# Changing an antibody Fv against a thioredoxin

The target, thioredoxin from Mycoplasmopsis felifaucium: MKLLPWKDVERFIKHSENNKDVFFVFFTVENNQICKIMKRIMYSVENKYKDRQDILFYEVNAIESGLYMQPGTEYQLLEVPTFCVIQNKKIKYLGHNFYPEEILVDWIDEVCE

The starting Fv: VH: EVQLVESGGGLIQPGGSLRLSCAASGLTLSSDGMSWVRQAPGKGLEWVSVIFTGGQTYYADSVKGRFTISRDNSKNTLYLQMNSLRAEDTAVYYCARILLPLESWGQGTLVTVSS VL: DIQMTQSPSSLSASVGDRVTITCQASQDILNLLNWYQQKPGKAPKLLIYDLSSLQTGVPSRFSGSGSGTDFTFTISSLQPEDIATYYCQQLRSLPLTFGQGTRLEIK

Predicted complex (target, then binder):
């Protein structure tokens, strides 16, 4: 999973020409134990979709994004890690802290039909 | 200080219904996943149900279709609605945060299903 | 479902002994393993999360190790207050299954 600046990931989402593309954005901070735990799960989730070019996984540093601890944003980054599944420029699923692999897979499969 | 307090246990006949409550203080229930875990007398721990931060719910096969986990964020309270109770549902029921370094457990509430 | 098998089911040891409890998963759990202590009449208490990380306030005599499917919980020097039942739990997939428990007593 590529760690990219939020401005780049946001640009990819906003300028996507295929409205069926799925963006899975994983917001983290450094040296956070829950983020370390969830990174192992996210690696396994990403690997399940390694043959899909229409499902894109990005890690974003929450502090560098400027969204961390900012109430009133649509990403709700008052907690880390935060998981966003985005399709057609809309957040379809949003969650925080701990999720097992099969839940995250279910989120992706549901938006892929 | 985080505190989880279960209530609503008691003696019930087979086929009956009970609703367990878990009142939380010192934490916001919607900020983390919450589970019910049970322990039959003299037996080990059995995971029963979970509700995640996004509201998704899951159940052990032994209770699926009979039990419903929910939460009321305005009351900061987790619930377990138990229907069609069976003798094998007899246990102490604990509410707990899922797994994370801040995990907390309630004291438990006893449910006895007996004729 | 991922099955968690603990060994032994019970053991007795003397104060100062090294105590080892094992837990075997039926499949790889990405090292997503917790260890709990439960004293008689009390709720379980998290000791170790994520294989080997000590929960806040847990004495350093407790440790966890292992990988893949084979995991070990160790008390380096048993103390009288360590009388309890110990459980492992996997957190890779639902249901979030526990081992059957290991009852530890002092000789």
């Amino acid at each position: 999973m590529k760690l990219l600046p939020w401005k780049d990931v946001e640009r990819f989402i906003k300028h996507s020409e295929n409205n069926k593309d799925v963006f899975f954005v994983f917001f983290t901070v450094e040296n956070n134990q829950i983020c370390k735990i969830m990174k192992r799960i996210m690696y396994s989730v990403e690997n399940k979709y390694k043959d899909r070019q229409d499902i894109l996984f990005y890690e974003v540093n929450a502090i560098e994004s400027g969204l961390y601890m900012q109430p009133g944003t649509e990403y709700q980054l008052l907690e880390v890690p935060t998981f966003c599944v985005i399709q057609n420029k809309k957040i379809k699923y949003l969650g925080h802290n701990f999720y097992p692999e099969e839940i995250l897979v279910d989120w992706i499969d549901e938006v892929c039909e | 200080e985080v505190q989880l307090v279960e209530s609503g246990g008691g003696l019930i006949q087979p086929g009956g219904s009970l609703r367990l409550s878990c009142a939380a203080s010192g934490l916001t229930l919607s900020s983390d996943g919450m589970s019910w875990v049970r322990q039959a007398p003299g037996k080990g721990l059995e995971w029963v149900s979970v509700i995640f931060t996004g509201g998704q719910t899951y159940y052990a096969d032994s209770v699926k279709g009979r039990f419903t986990i929910s939460r009321d964020n305005s009351k900061n309270t987790l619930y377990l609605q138990m229907n069609s109770l069976r003798a094998e549902d007899t246990a102490v029921y604990y509410c707990a945060r899922i797994l994370l370094p801040l995990e907390s457990w309630g004291q438990g509430t006893l449910v006895t299903v007996s004729s | 479902d991922i099955q968690m098998t603990q060994s032994p089911s019970s053991l007795s040891a003397s104060v100062g002994d090294r105590v080892t409890i094992t837990c075997q998963a039926s499949q790889d759990i990405l090292n997503l393993l917790n260890w709990y202590q439960q004293k008689p009449g009390k709720a379980p208490k998290l000791l170790i999360y994520d294989l080997s990380s000590l929960q806040t306030g847990v004495p350093s005599r407790f440790s966890g190790s292992g990988s893949g499917t084979d995991f070990t919980f160790t008390i380096s020097s048993l103390q009288p207050e360590d009388i309890a039942t110990y459980y492992c739990q996997q957190l890779r997939s639902l249901p979030l299954t526990f081992g059957q428990g290991t009852r530890l007593e002092i000789k």

All structures and shifts in binding described here were predicted by computation, and none was confirmed by measurement.

Candidate 1. The first changes were L:L32F and L:D50W (H: and L: mark the sequentially numbered heavy and light chains; target residues have no prefix). L:Leu32 had rested against Ile41, while L:Asp50 had touched Ile37 and formed a salt bridge with Arg40. Judged against the starting design, the predicted hold on the target was far looser. No reliable pose emerged, but two bulky rings may have crowded this helix, and tryptophan could not replace the negative charge. The start remained the working design.

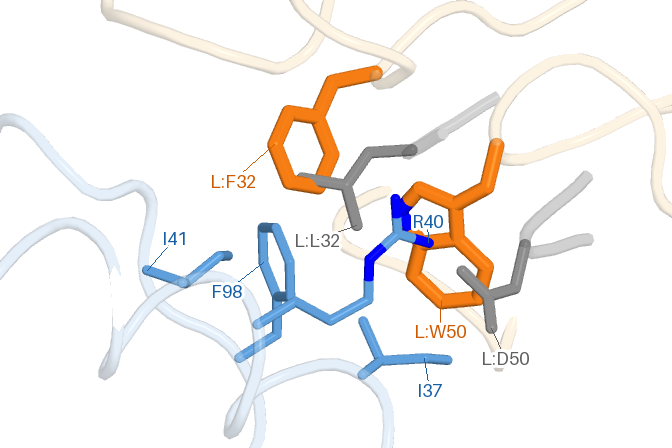
L:D50W and L:L32F with Ile37, Arg40, Ile41 and Phe98; old side chains are gray, new ones orange and target residues blue. Here and below, any dashes link polar atoms that lie close in one sampled model; the text goes by what most predictions agree on, which may be fewer bonds.

Candidate 2. H:L100S came with L:L94Y. H:Leu100 had only grazed Ile34, whereas L:Leu94 had lain against Ile103 and hydrogen-bonded through its backbone to Glu102. The computed consequence for complex formation was a large loss, and both changes were dropped. The complex could not be modelled with confidence, so a poor fit of tyrosine beside Ile103 was only a guess at the cause.

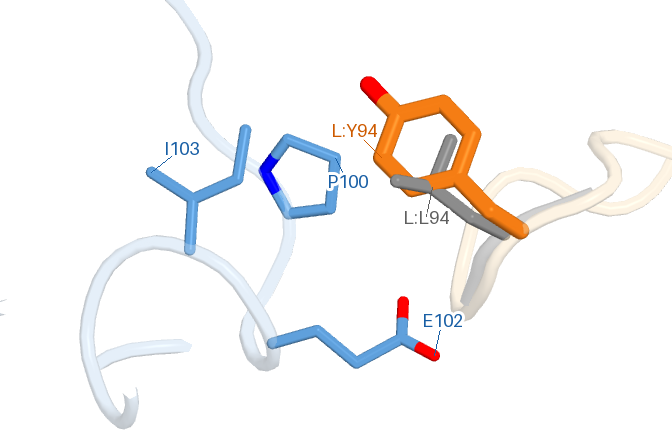
L:L94Y with Pro100, Glu102 and Ile103.

Candidate 3. H:L100Y replaced the leucine at the edge of Ile34, and L:D50E lengthened the acid that met Ile37 and Arg40. The pair probably left the Fv binding less tightly, according to the prediction, and was set aside. H:Tyr100 reached Ile34, Ile37 and Phe98, while L:Glu50 kept the salt bridge and hydrogen-bonded to Gln33. These richer contacts did not explain the decline.

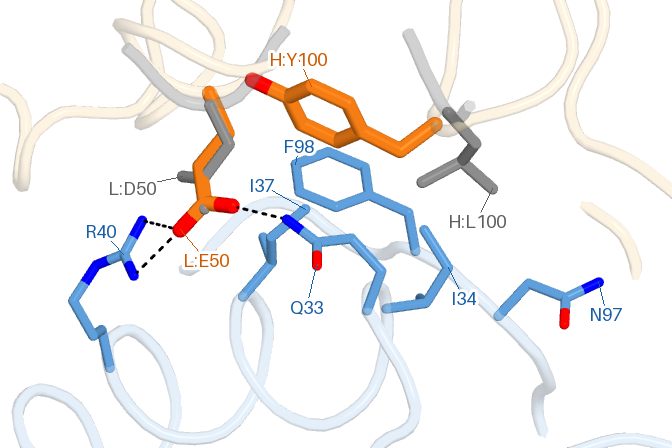
L:D50E and H:L100Y with Gln33, Ile34, Ile37, Arg40 and Phe98.

Candidate 4. H:L99R put a positive charge where leucine had leaned on Phe98. With it in place, the target was predicted to be engaged better, and this became the working design. H:Arg99 lay along Ile34 and formed a salt bridge with Glu79. Arginine likely suited the site because its long stem could cover a nonpolar surface while its tip reached the acidic loop residue.

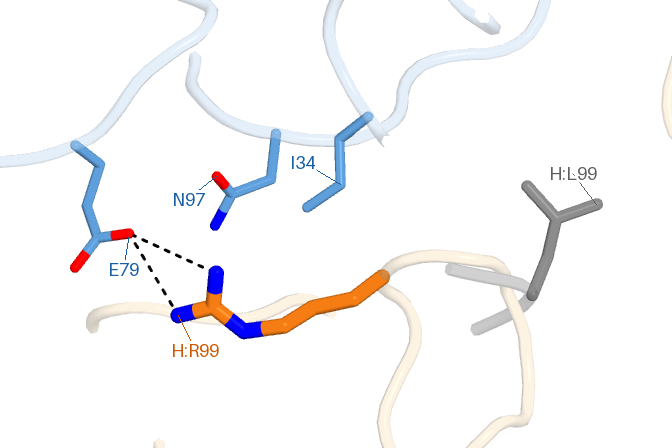
H:L99R with Ile34, Glu79 and Asn97, the old binder laid onto the new pose.

Candidate 5. H:S31R was combined with H:Y58R. The serine's backbone had hydrogen-bonded to Asn97, and the tyrosine had covered Ile103. Predicted affinity rose, and both changes were carried forward. H:Arg31 kept the backbone bond and reached Leu78 and Glu79; H:Arg58 still touched Ile103 and added a salt bridge to Asp106. Placing positive charge near target acids plausibly helped, though neither change was tested alone.

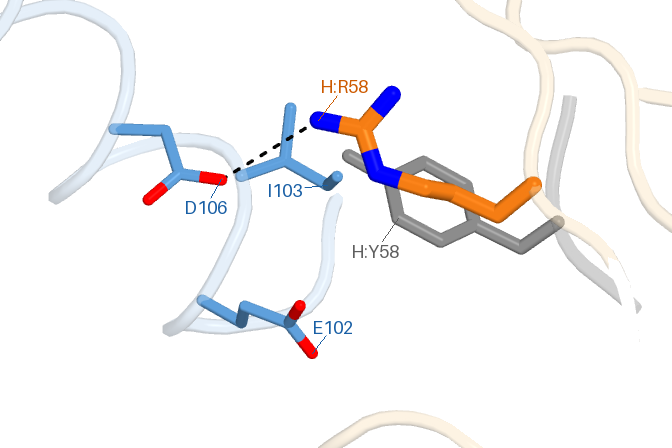
H:Y58R with Glu102, Ile103 and Asp106.

Candidate 6. H:F52R replaced a ring nestled against Tyr99, Pro100 and Ile103, and H:R58N shortened the partner of Ile103 and Asp106. Following these changes, modelled binding was reduced, so neither was kept. H:Arg52 hydrogen-bonded to the Phe98 backbone and still met Tyr99 and Ile103, but left Pro100; H:Asn58 scarcely reached the target. Bonds from H:Arg31 to Asn97 and H:Thr53 to His96 also vanished. Losing both the ring and the salt bridge may have outweighed new contacts made by heavy-chain CDR3.

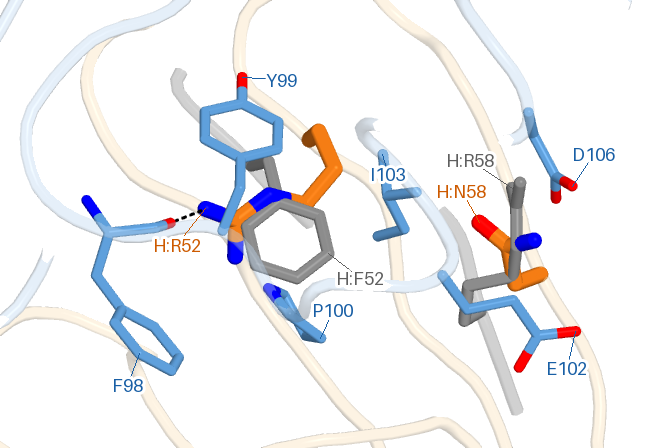
H:F52R and H:R58N with Phe98, Tyr99, Pro100, Ile103 and Asp106.

Candidate 7. H:T53G removed a side chain that had touched His96 and hydrogen-bonded to its backbone, while L:S93A trimmed one that had brushed Pro100. The predicted hold was neither firmer nor looser, and the working design stood. The H:Gly53 backbone bonded to Tyr99 in place of H:Gly54, and L:Ala93 made no lasting contact. H:Arg31 lost contacts, but new links from H:Gln56 to Trp107 and H:Arg58 to Glu102 may have compensated.

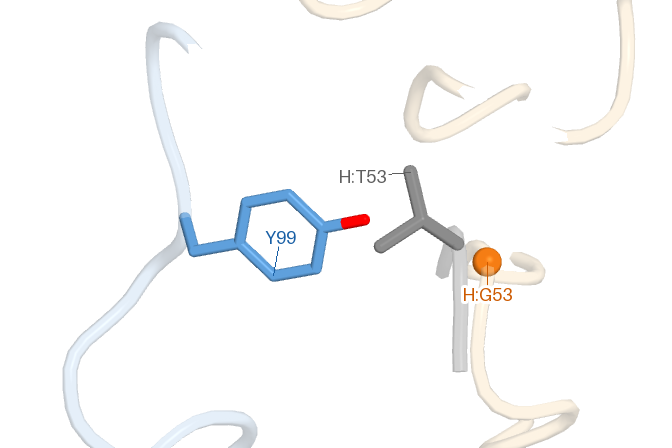
H:T53G with Tyr99, the old binder laid onto the new pose.

Candidate 8. H:Q56E came with L:L32M. The glutamine had hydrogen-bonded to Tyr99 and lain against both it and Trp107; the leucine had touched Ile41. The computed result for complex formation was a gain, and both entered the working design. H:Glu56 hydrogen-bonded to both aromatic residues and also touched Ile103, while L:Met32 stayed on Ile41. Elsewhere, L:Leu94 gained a backbone bond to Glu102 as L:Arg92 lost one to Glu101. A carboxylate accepting bonds from both a tyrosine hydroxyl and a tryptophan NH offered a plausible explanation, although the methionine's share was not isolated.

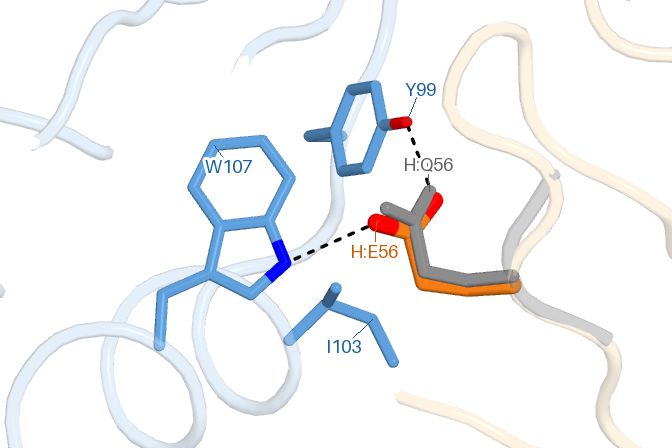
H:Q56E with Tyr99, Ile103 and Trp107.

Candidate 9. H:R99Y exchanged the arginine contacting Ile34 and Glu79 for an aromatic residue, and L:S53T altered a serine that had skimmed Gln33. By the prediction, this probably left the Fv binding less tightly, and the pair was discarded. H:Tyr99 settled against Phe98, which H:Pro101 no longer touched, while L:Thr53 remained peripheral. The missing Glu79 salt bridge was a possible cause.

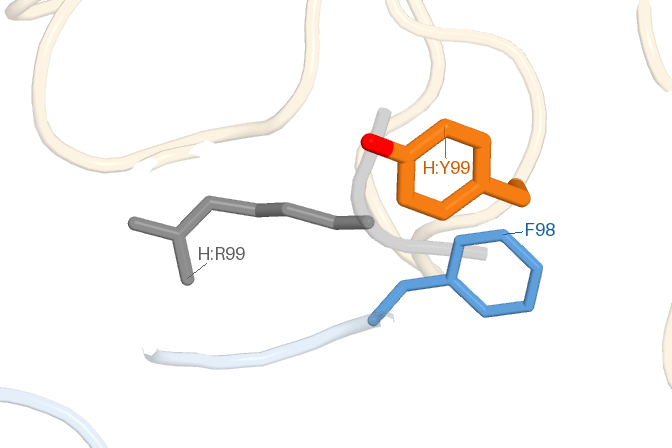
H:R99Y with Phe98, the old binder laid onto the new pose.

Candidate 10. Here H:R99Y, at the Ile34 and Glu79 contact, accompanied L:M32L, which restored the original residue beside Ile41. The modelled target was engaged worse than by the working design, which was retained. H:Tyr99 met Ile34 and Asn97, L:Leu32 still met Ile41, and L:Leu94 lost its bond to Glu102. Either change could have contributed, but the lost salt bridge was shared with the previous candidate.

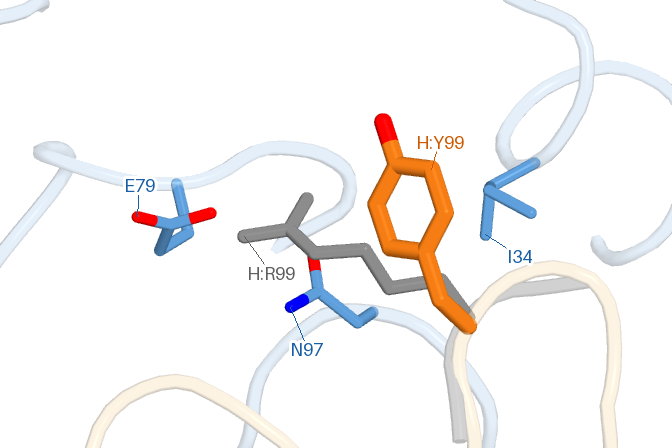
H:R99Y with Ile34, Glu79 and Asn97.

Candidate 11. H:R99Y was then made alone, replacing only the partner of Ile34 and Glu79. Expected affinity fell, so arginine stayed. The tyrosine found no consistent contact. This change was thus sufficient for a predicted loss, and since leucine had also fared worse than arginine, charge pairing with Glu79 seemed the likeliest advantage.

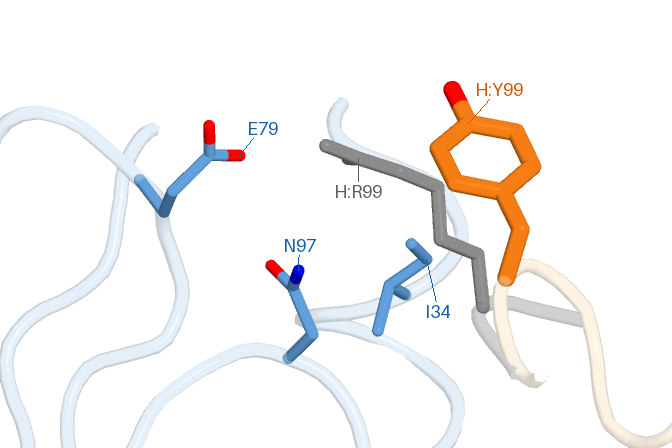
H:R99Y shown beside Ile34, Glu79 and Asn97.

Candidate 12. H:G54F added a ring where glycine's backbone had bonded to Tyr99, and H:L100Y enlarged a residue just within reach of Ile34 and Ile37. Predicted binding was reduced, and neither change was adopted. H:Phe54 spread over Gln76, Leu94, Gly95 and His96, and H:Tyr100 over Ile34, Ile37 and Phe98. However, the glycine's hydrogen bond disappeared, as did those from H:Asp32 to Asn97 and H:Thr53 to His96. The added bulk may have displaced well-positioned polar groups.

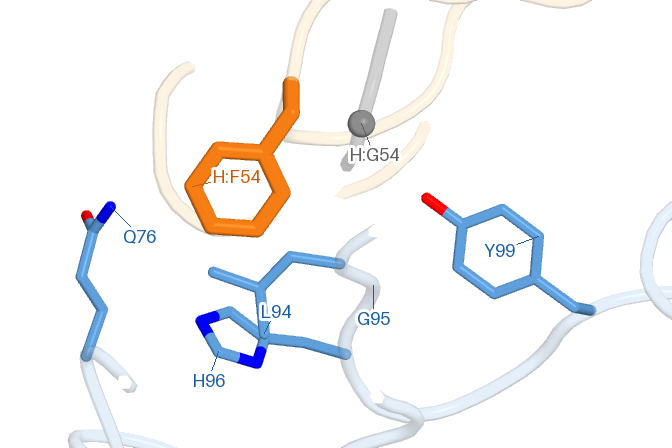
H:G54F with Gln76, Leu94, Gly95, His96 and Tyr99.

Candidate 13. L:Y49N shrank a framework tyrosine that had rested on Gln33. Judged against the working design, the computed hold was about as firm, and the tyrosine was kept. L:Asn49 hydrogen-bonded to Gln33, which H:Leu100 now touched as well. One modest interaction had apparently stood in for another.

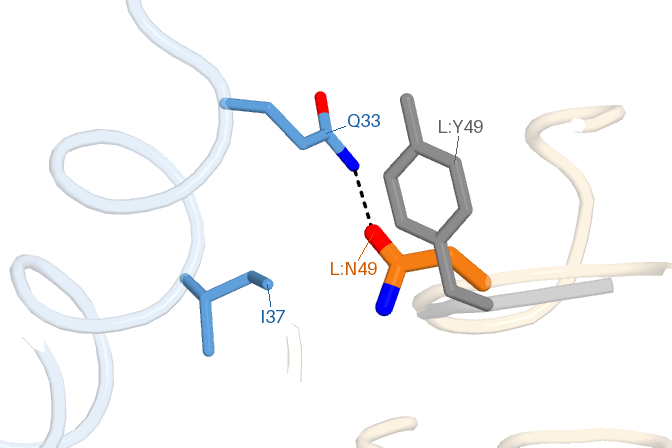
L:Y49N with Gln33 and Ile37.

Candidate 14. H:L100G and H:P101E changed neighbours in heavy-chain CDR3. The leucine had lightly brushed Ile34 and Ile37, and the proline had sat against Phe98. The predicted consequence for complex formation was no real difference, leaving the working design as it was. H:Gly100 remained marginal and H:Glu101 met Gln33. New contacts from H:Phe52 to Phe98 and L:Met32 to Ile37 perhaps made up for the proline.

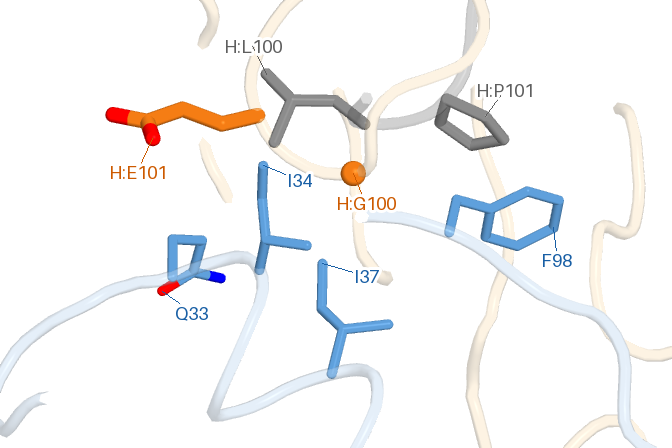
H:L100G and H:P101E with Gln33, Ile34, Ile37 and Phe98.

Candidate 15. L:M32V put a short, branched side chain where methionine had touched Ile41. The Fv was predicted to bind about as tightly, and methionine remained. L:Val32 contacted Ile37, Ile41 and Phe98, while L:Arg92 regained its backbone bond to Glu101 and L:Leu94 lost its own to Glu102. The site seemed to accept more than one aliphatic shape.

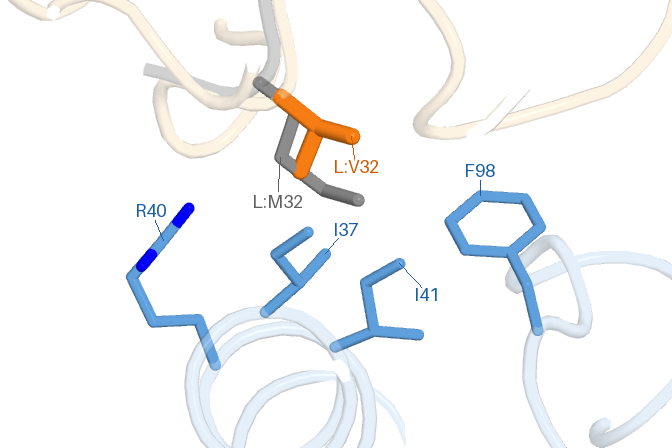
L:M32V with Ile37, Arg40, Ile41 and Phe98.

The best design overall was candidate 8, carrying H:S31R, H:Q56E, H:Y58R, H:L99R and L:L32M. It was predicted to bind far better than the start, with a confidently modelled interface.

Its sequence: VH: EVQLVESGGGLIQPGGSLRLSCAASGLTLSRDGMSWVRQAPGKGLEWVSVIFTGGETRYADSVKGRFTISRDNSKNTLYLQMNSLRAEDTAVYYCARIRLPLESWGQGTLVTVSS VL: DIQMTQSPSSLSASVGDRVTITCQASQDILNMLNWYQQKPGKAPKLLIYDLSSLQTGVPSRFSGSGSGTDFTFTISSLQPEDIATYYCQQLRSLPLTFGQGTRLEIK

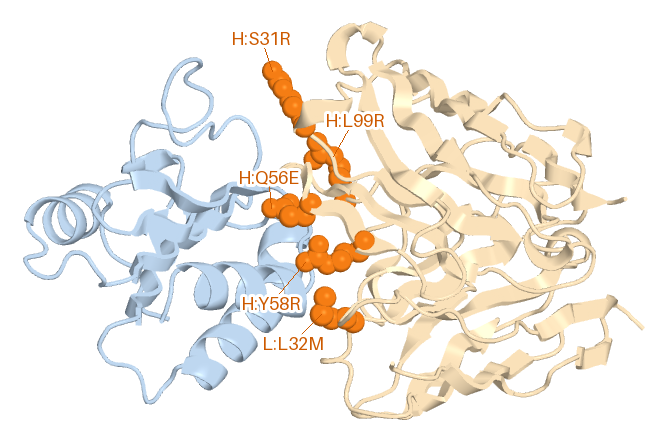
The whole final complex, with the target pale blue, the binder pale orange and side chains differing from the start as orange spheres.

For this target, the predictions favored a nonpolar centre surrounded by matched charges. At the centre, aromatic H:Phe52 covered Tyr99, Pro100 and Ile103; H:Ile98, H:Pro101 and L:Leu91 gathered around Phe98; and methionine or valine at L:32 met Ile41. Around it, arginines at H:99, H:58 and L:92 paired with Glu79, Asp106 and Glu101, respectively, with H:Arg31 also beside Glu79. Acids faced complementary groups: L:Asp50 at Arg40, and H:Glu56 at the hydrogen-bond donors Tyr99 and Trp107. Of the retained changes, only arginine at H:99 was supported in isolation.

The predictions disfavored tyrosine at H:99 and the joint replacement of H:Phe52 and H:Arg58. They also went against every candidate adding an aromatic ring at L:32, L:50, L:94, H:54 or H:100, although those changes always came in pairs. Smaller residues were tolerated at H:53, H:100 and L:49. Overall, they favored preserving salt bridges and the hydrogen-bond network along His96 to Tyr99 over adding bulk merely to touch more of the target.